# Questions for a Binder of a Mor Family Activator

The target is a Mor transcription activator family protein from Serratia, and the sequence shown may be one domain of it.

Target sequence: MDLEQMSDLLPPIVLDLIKLIGYQDTAKLISKIGGITFPVSQGMRNKDNFRRDYIVQAVGKDSAEKIERQLGGDVIYIPRCASALREWRNLELVREYRALLATGVSGRRALLKLCPQYGISDRRAQIILARYTDAGKQMGLL

Starting binder, the first parent: MSILDLDPEERRVYRRLMRRADREIRRAERRKARGEISEEEETQEELVILFRFNFEFKRWLRRYRAQ

Computed backbone of the complex, before any changes:
């Protein structure tokens, strides 16, 4: 399964969250409250919304505010798709790494940029990249 | 597709179908935790479940928007 197929497989809310608050905060949200229906507050500031406190604890105040601005007044459902999101991360990491190399960035500099973005160690990133170094040998459908 | 492109009824149907998919995923996660399936098998089951959810939702959405 390639990155385009995996991206099409992810629930739309997950891709929206990645764009809005980034991969790491999206992954935290899914891991902590996956499977929960979630009314997002609108203009009301934590008056009696324990669900907002749950989001702030999971992803921090800045990301929680972004969610409220974009999705406030709606009921959202946080899906249980941690394994699929992990597979998407691996494919996206490989794509971004290769794109950076194509611009002349060294492998070490590329990982200095990407590892913090995904919240993974340098060693974990190298393991992922080694698994996909022979991507032309057919990653196949995952 | 963005969740922001869905109207309230479309979001309601999305949530209903996704809740069903998540129940199936939770069962697969528990089977992995009990040692009945491997991590790789649980991942493949999750992907199949999400394929079915995506197919069902897109098929429903196409019909709903054609009205």
């Amino acid at each position: 399964m390639d990155l385009e197929q995996m991206s099409d497989l992810l629930p739309p809310i997950v891709l929206d969250l990645i764009k809005l608050i980034g991969y790491q905060d999206t992954a935290k949200l899914i891991s902590k409250i996956g499977g929960i229906t979630f009314p997002v507050s609108q203009g009301m500031r934590n008056k009696d919304n324990f669900r907002r406190d749950y989001i702030v604890q999971a992803v921090g105040k800045d990301s929680a505010e972004k969610i409220e601005r974009q999705l406030g007044g709606d009921v959202i459902y946080i899906p249980r798709c941690a394994s699929a999101l992990r597979e998407w991360r691996n494919l996206e990491l490989v794509r971004e790494y290769r794109a950076l190399l194509a611009t002349g960035v060294s492998g070490r500099r590329a990982l200095l940029k990407l590892c913090p973005q995904y919240g993974i160690s340098d060693r974990r990133a190298q393991i992922i990249l080694a698994r996909y170094t022979d991507a032309g040998k057919q990653m196949g459908l995952l | 597709m963005s969740i922001l492109d869905l109207d309230p009824e479309e979001r309601r149907v999305y949530r209903r179908l996704m809740r069903r998919a998540d129940r199936e995923i939770r069962r697969a996660e528990r089977r992995k935790a009990r040692g009945e399936i491997s991590e790789e098998e649980e991942t493949q089951e999750e992907l199949v479940i999400l394929f079915r959810f995506n197919f069902e939702f897109k098929r429903w959405l196409r019909r709903y928007r054609a009205q």

Every structure and every effect described here is computed by a structure prediction model, not measured in an experiment.

## Helix 1 and helix 2 on Pro11, Leu9 and Ala84

Start with the binder's Met18, in helix 1. Its side chain lies against the target's Pro11, Tyr77 and Pro79, a largely nonpolar patch. The change is Met18Lys. What is its likely effect? Likely a large loss in predicted binding, so the parent stays as it is. The model gives no reliable placement for Lys18, so there are no new contacts to read. A plausible reason is that a charged side chain is poorly suited to a surface that methionine covers with greasy contact.

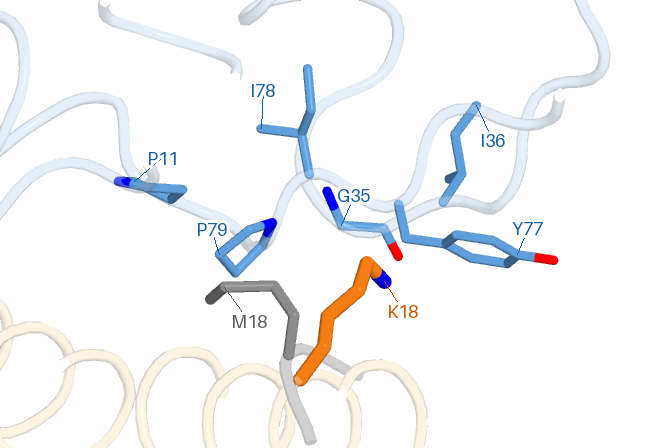
Close-up of Met18Lys with the old side chain in gray, the new one in orange and target residues, including Pro11, Tyr77 and Pro79, in blue. These views use one predicted model apiece and draw its polar contacts as dashes; the description keeps to bonds found in a majority of the models.

Now cross to helix 2 and make two changes together, Glu46Tyr/Leu47Lys. In the parent, Glu46 touches the target's Cys81 and Ser83 and hydrogen-bonds to the backbone of Ser83 and Ala84. Its neighbor Leu47 rests on the target's Leu9 and Ala84. Would this pair disrupt binding? Yes, the model expects weaker binding, and the parent is kept. Tyr46 now reaches the target's Leu9 and Ala84, with a hydrogen bond to the backbone of Leu9, while Lys47 keeps only Leu9. Elsewhere, the binder's Glu42 and Thr43 let go of the target's Ser83. Losing contacts around Ser83 may be part of the cost, but the pair can't tell us which change matters more.

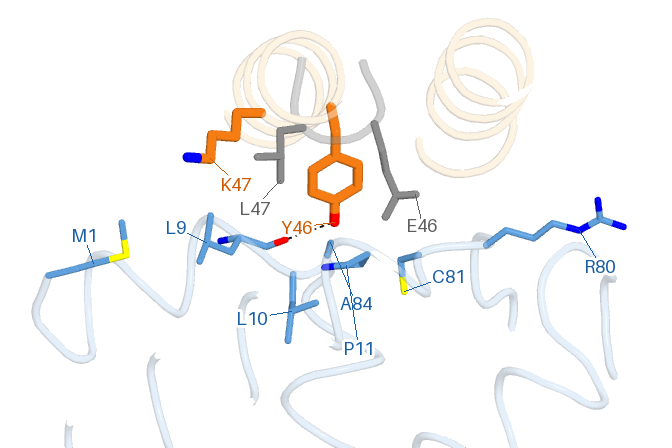
Close-up of Glu46Tyr/Leu47Lys with the target's Leu9, Leu10, Arg80, Cys81 and Ala84 among the residues drawn.

## The stretch of helix 1 facing Arg80

Next comes Arg19Leu/Glu29Arg, both in helix 1. The binder's Arg19 hydrogen-bonds to the target's Thr37 and lies on Tyr77, while Glu29 forms a salt bridge with the target's Arg80. Relative to the parent, is this variant a tighter or a looser binder? Much looser, by prediction, and neither change is carried forward. No trustworthy pose comes back for either new side chain. One suspicion is that Arg29 puts positive charge near the target's positive Arg80, but with two changes at once that is only a suspicion.

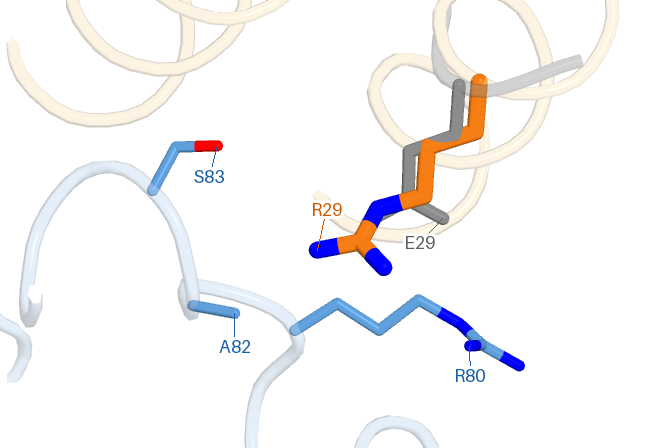
Close-up of Glu29Arg with the target's Arg80, Ala82 and Ser83.

So take Glu29Arg by itself, against the same parent and the same salt bridge to the target's Arg80. Would this variant be preferred over the parent? No, the parent is predicted to bind far better, and it remains in place. The model again can't place Arg29 with confidence. Still, this round isolates the change: reversing the charge at position 29 is enough for a large predicted loss, probably because attraction to Arg80 becomes repulsion. What Arg19Leu contributed in the previous round stays unknown.

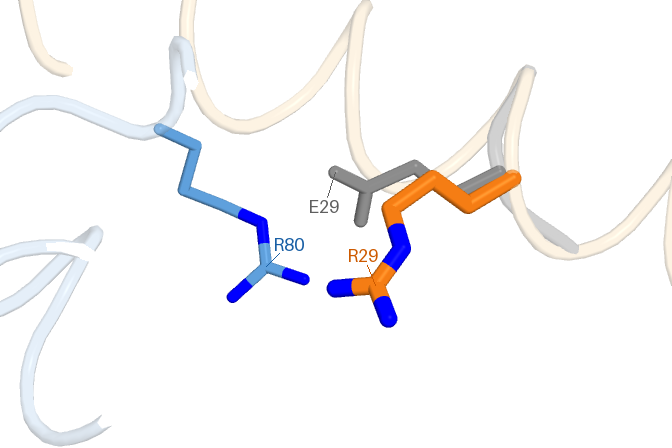
Close-up of Glu29Arg, with the variant laid onto the earlier design's pose, and the target's Arg80.

One more residue here meets Arg80. The binder's Asp22 hydrogen-bonds to the target's Tyr77 and to the backbone of Arg80, and it touches both side chains. The change is Asp22Ile. Is the variant predicted to be an improvement on the parent? No, the two come out roughly equal, and the parent is retained. The contacts, though, are quite different: the binder adopts another pose, in which Ile22 touches the target's Trp88 and Tyr118. A greasy side chain may find company on those aromatic residues, but this says little about how isoleucine would fare at the original site.

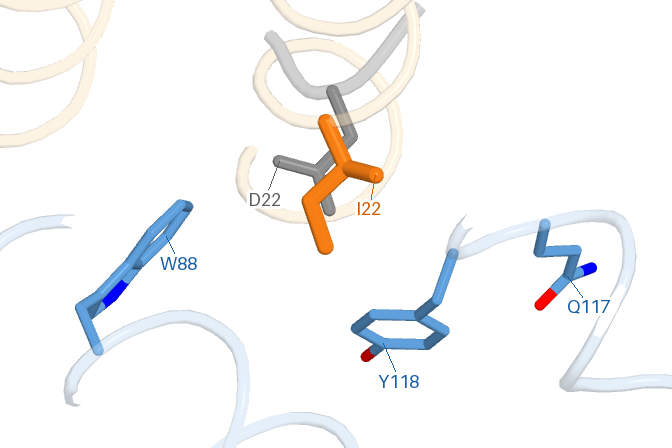
Close-up of Asp22Ile, with the old binder laid onto the new pose, and the target's Trp88, Gln117 and Tyr118.

## Helix 2 beside Ser83 and Ala84

Return to helix 2 for Glu46Tyr/Asn54Asp. We know Glu46's contacts with the target's Cys81, Ser83 and Ala84. Asn54, further along the helix, hydrogen-bonds to the backbone of the target's Asp8. Can we order this pair without worrying about losing binding? No, predicted binding drops sharply, and the parent carries on unchanged. Neither new side chain has a pose we can rely on. Asp54 would bring a negative charge close to the target's negative Asp8, which could hurt, yet the round can't separate that from the effect of Tyr46.

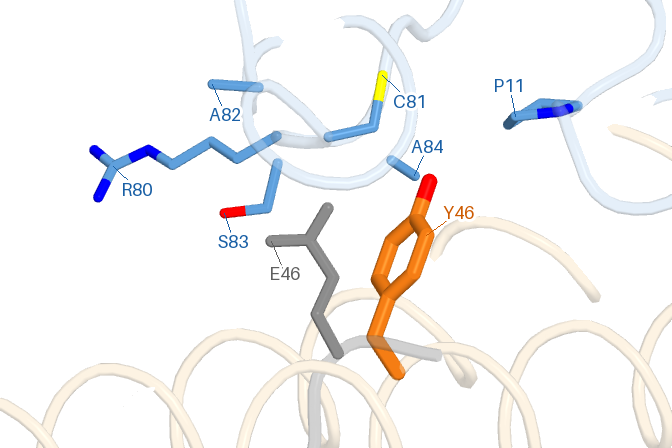
Close-up of Glu46Tyr with the target's Pro11, Arg80, Cys81, Ala82, Ser83 and Ala84.

What about a different pair on the same face, Glu42Gln/Glu46Lys? The binder's Glu42 hydrogen-bonds to the target's Ser83, just beside Glu46's own contacts with Ser83 and Ala84. The likely effect is a large loss in predicted binding, and both glutamates stay. There is no dependable pose to inspect. The pair removes two negative charges and adds a positive one, on a binder face that also lies near the target's Arg80 and Arg86. That shift in charge may be unwelcome, though the blame can't be divided between the two positions.

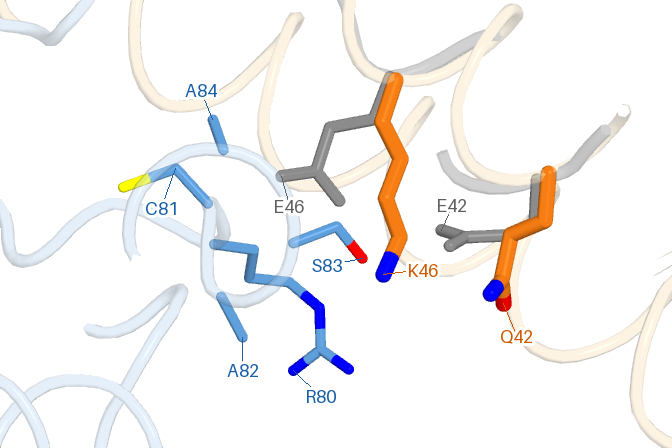
Close-up of Glu42Gln/Glu46Lys, with the variant laid onto the earlier design's pose, and the target's Arg80, Cys81, Ala82, Ser83 and Ala84.

Now give Glu46Tyr a round of its own. The old glutamate still offers its hydrogen bonds to the backbone of the target's Ser83 and Ala84. Would tyrosine here disrupt binding? Yes, severely, according to the model, so Glu46 is kept. No confident contacts replace the old ones. The single change is thus enough for a large predicted loss, perhaps because tyrosine lacks glutamate's charge and does not recover its hydrogen bonds. Curiously, the earlier pairing with Lys47 looked less damaging, and the contacts don't explain why.

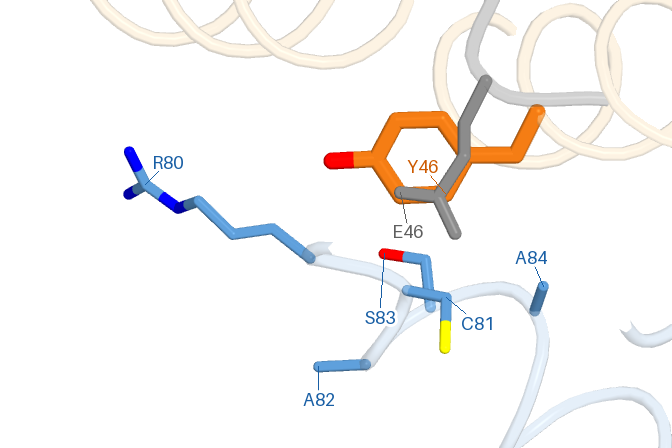
Close-up of Glu46Tyr with the target's Arg80, Cys81, Ala82, Ser83 and Ala84.

## Both helices, from Pro12 to Ser83

On helix 1, the binder's Tyr14 lies against the target's Pro12 and Ile13. Replace it by a smaller side chain, Tyr14Val. Is the variant a tighter or a looser binder than the parent? Looser, the model predicts, and Tyr14 stays. The binder moves to a different pose, where Val14 touches the target's Trp88 instead. Valine has neither the size nor the aromatic ring of tyrosine, so it probably covers Pro12 and Ile13 less well.

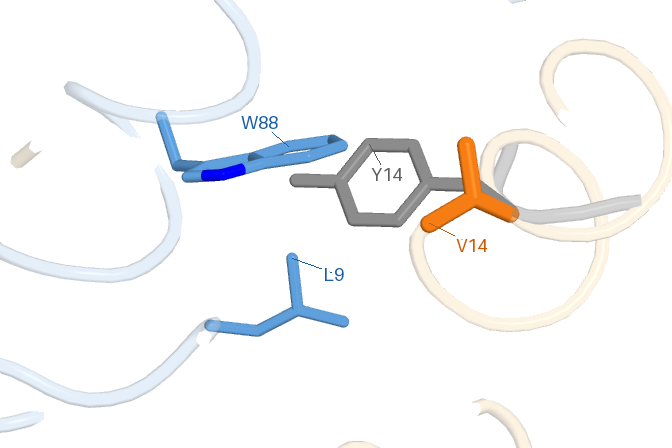
Close-up of Tyr14Val, with the old binder laid onto the new pose, and the target's Leu9 and Trp88.

Asp22 comes back, this time as Asp22Tyr. Recall the parent's contacts: hydrogen bonds to the target's Tyr77 and to the backbone of Arg80. Would the tyrosine variant be preferred? No, the parent is predicted to bind better, and aspartate remains. The model offers no firm position for Tyr22. Tyrosine can still form hydrogen bonds, but it is bulkier and carries no negative charge to set near Arg80, and either difference could matter.

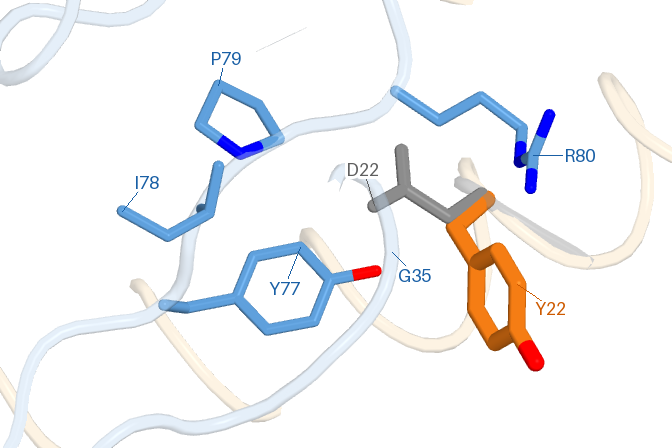
Close-up of Asp22Tyr with the target's Gly35, Tyr77, Ile78, Pro79 and Arg80.

In helix 2, the binder's Leu50 rests on the target's Pro11. Trim it with Leu50Ala. Does the model call this an improvement on the parent? No, it predicts a large step backward, and leucine is restored. Ala50 has no well-defined pose. The simplest inference is lost nonpolar surface: alanine is too small to cover what leucine covers.

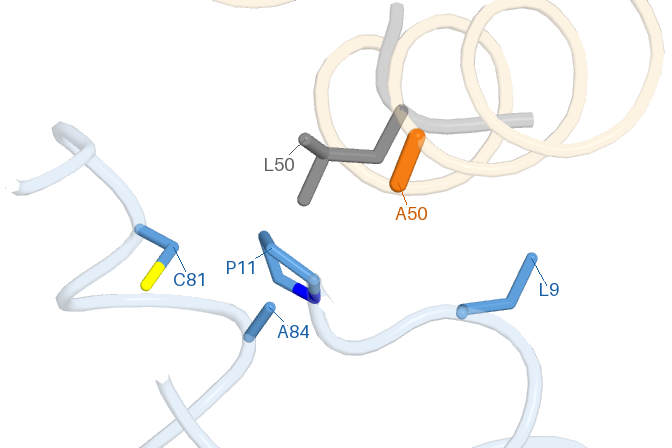
Close-up of Leu50Ala with the target's Leu9, Pro11, Cys81 and Ala84.

Glu42, the residue that hydrogen-bonds to the target's Ser83, now changes alone, as Glu42Lys. Can we order it without fear for binding? No, a large drop is predicted, and the parent keeps its glutamate. Lys42 can't be placed with confidence. Lysine can hydrogen-bond too, so the reversed charge is the likelier culprit, given the arginines on this side of the target.

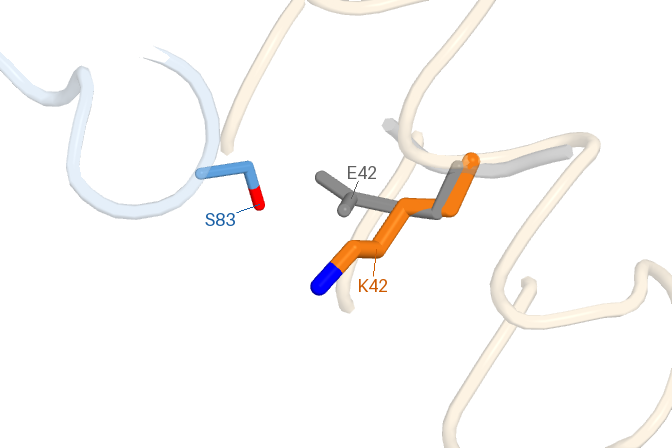
Close-up of Glu42Lys, with the variant laid onto the earlier design's pose, and the target's Ser83.

## The amino-terminal loop, and Asp22

The binder's loop before helix 1 has a small polar contact: Ser2 hydrogen-bonds to the target's Asp16. The change is Ser2Arg, which sets a positive charge near a negative one. What is the likely effect? Likely a loss in predicted binding, despite that appealing charge match, so serine stays. Arg2 does touch Asp16, but the hydrogen bond is gone. Perhaps the larger side chain fits less neatly; the contacts don't settle it.

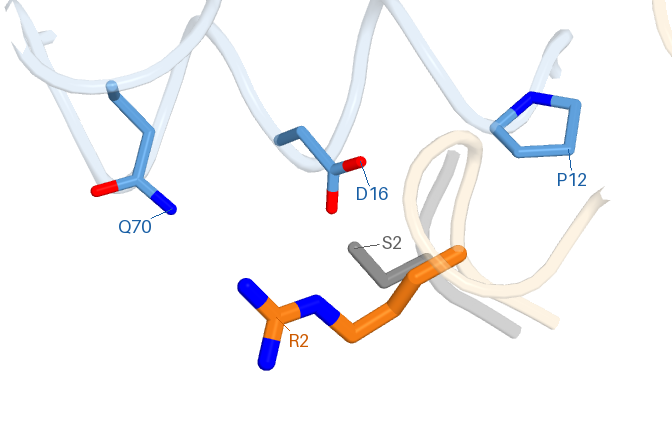
Close-up of Ser2Arg with the target's Pro12, Asp16 and Gln70.

Asp22 gets another substitute, Asp22Met. At stake are the same hydrogen bonds to the target's Tyr77 and the backbone of Arg80. Does methionine disrupt binding? Yes, and by a wide margin in the prediction, so aspartate is kept. No reliable pose emerges. Methionine has no charge and cannot replace those hydrogen bonds, a likely reason for the loss. Asp22Ile lacks them too and held level, but only by settling in another pose.

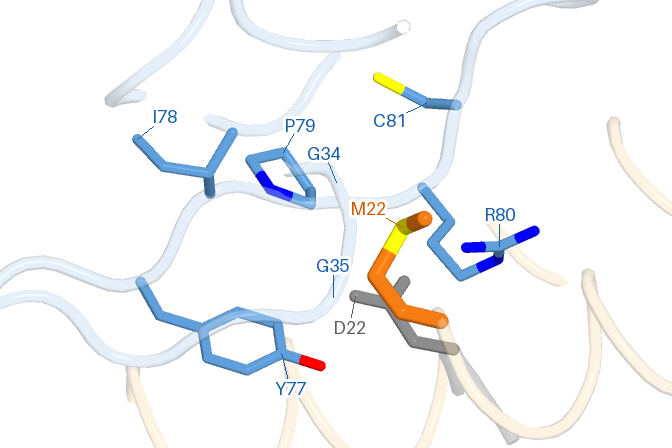
Close-up of Asp22Met, with the variant laid onto the earlier design's pose, and the target's Gly35, Tyr77, Pro79, Arg80 and Cys81 among the residues drawn.

## Both helices and the loop, from Asp8 to Arg80

Leu50 of helix 2 has only the target's Pro11 for company. Now enlarge it, with Leu50Phe. Is the variant a tighter or a looser binder than the parent? Tighter, by prediction, and Phe50 joins the parent from here on. The ring reaches the target's Leu10, Pro11, Pro79, Cys81 and Ala84. Some polar contacts disappear, including Glu42's hydrogen bond to Ser83 and Asp22's to the backbone of Arg80. Broader nonpolar contact probably outweighs them.

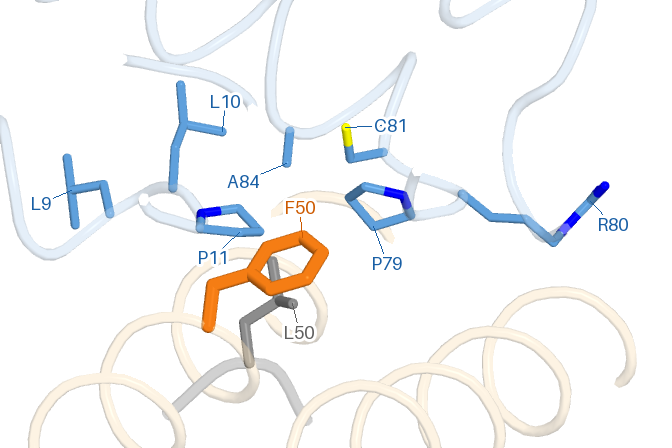
Close-up of Leu50Phe with the target's Leu10, Pro11, Pro79, Cys81 and Ala84 among the residues drawn.

Against this new parent, try Arg15Pro/Lys58Glu. The binder's Arg15, in helix 1, hydrogen-bonds to the backbone of the target's Val75. Its Lys58, in helix 2, forms a salt bridge with the target's Asp8. Would the variant be preferred? No, the parent is predicted to bind far better, and both residues are kept. The pose shifts: Pro15 only grazes the target's Tyr77, Glu58 has no steady partner, and Phe50 loses Pro79. Proline tends to disturb helices, and Glu58 would face Asp8 with like charge. Either could contribute, and the round doesn't separate them.

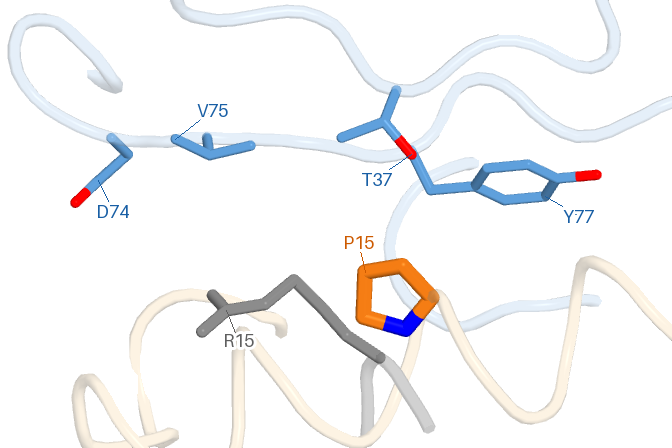
Close-up of Arg15Pro with the target's Thr37, Asp74, Val75 and Tyr77.

Next, a subtle one. The binder's Ile25, in helix 1, makes only marginal contact with the target's Arg80. The change, Ile25Val, removes very little. Is it predicted to be an improvement on the parent? Yes, an improvement, and Val25 is carried forward with Phe50. Val25 now rests more firmly on Arg80, and Glu42 regains its hydrogen bond to Ser83, while Phe50 gives up Pro79. The slimmer side chain may simply fit better, but such modest contact changes don't fully account for the gain.

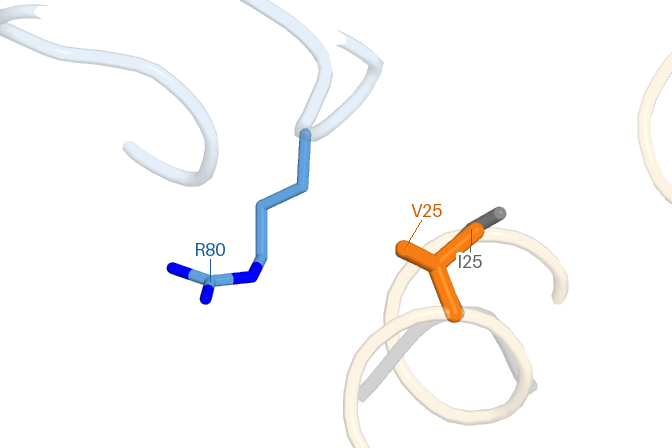
Close-up of Ile25Val with the target's Arg80.

Now a pair that spans the loop and helix 2, Ile3Val/Phe51His. The binder's Ile3 touches the target's Pro12 and Ile13, and its backbone hydrogen-bonds to Asp16. Phe51 lies on the target's Asp8. Can we order both without worrying about losing binding? Yes, the model expects binding to improve, and both changes are adopted. Val3 keeps all of Ile3's contacts. His51 touches the target's Leu141, and its backbone hydrogen-bonds to the backbone of Asp8. Histidine is more polar than phenylalanine, which may suit a site beside Asp8, but the gain belongs to the pair.

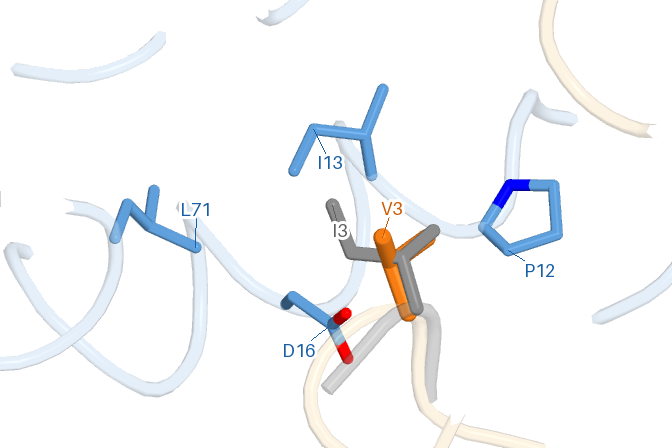
Close-up of Ile3Val with the target's Pro12, Ile13, Asp16 and Leu71.

The last parent is the best design overall. It carries Ile3Val, Ile25Val, Leu50Phe and Phe51His, and its predicted binding is far better than the starting design's.

Final binder sequence: MSVLDLDPEERRVYRRLMRRADREVRRAERRKARGEISEEEETQEELVIFHRFNFEFKRWLRRYRAQ

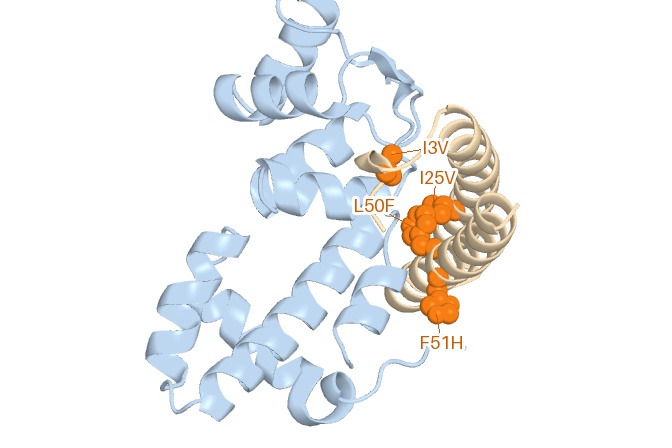
The whole final complex, with the target in pale blue, the binder in pale orange and the side chains that differ from the start as orange spheres.

## What this target wants from a binder

What do the predictions favor? First, nonpolar side chains over the target's proline-rich surface. Position 50 gives the clearest lesson: alanine is worse than leucine, and phenylalanine is better. Met18 and Tyr14 belong to the same theme, since lysine at 18 and valine at 14 both lose. Leu47 may belong too, but it was changed only alongside Glu46.

Second, negative charge toward the target's arginines. Glu29 pairs with Arg80, and reversing its charge is costly on its own. Glu42 and Glu46 also look worth keeping, as no substitute tried at either helps. Glu42's hydrogen bond to Ser83 comes and goes among the improving designs, so that bond alone can't explain the residue's value. At position 22, aspartate is the safest choice: tyrosine and methionine lose, and isoleucine only breaks even, in a different pose.

Third, modest side chains at the edges. Ser2 is preferred to arginine beside the target's Asp16, and Val25 to isoleucine on Arg80. Val3 and His51 are favored as a pair, with their separate shares unknown.

What should a designer avoid? Lysine on the nonpolar patch under Met18, positive charge facing Arg80, and a shortened side chain at position 50. Treat proline at 15, glutamate at 58, leucine at 19 and aspartate at 54 with caution rather than certainty, because each was tried only in company.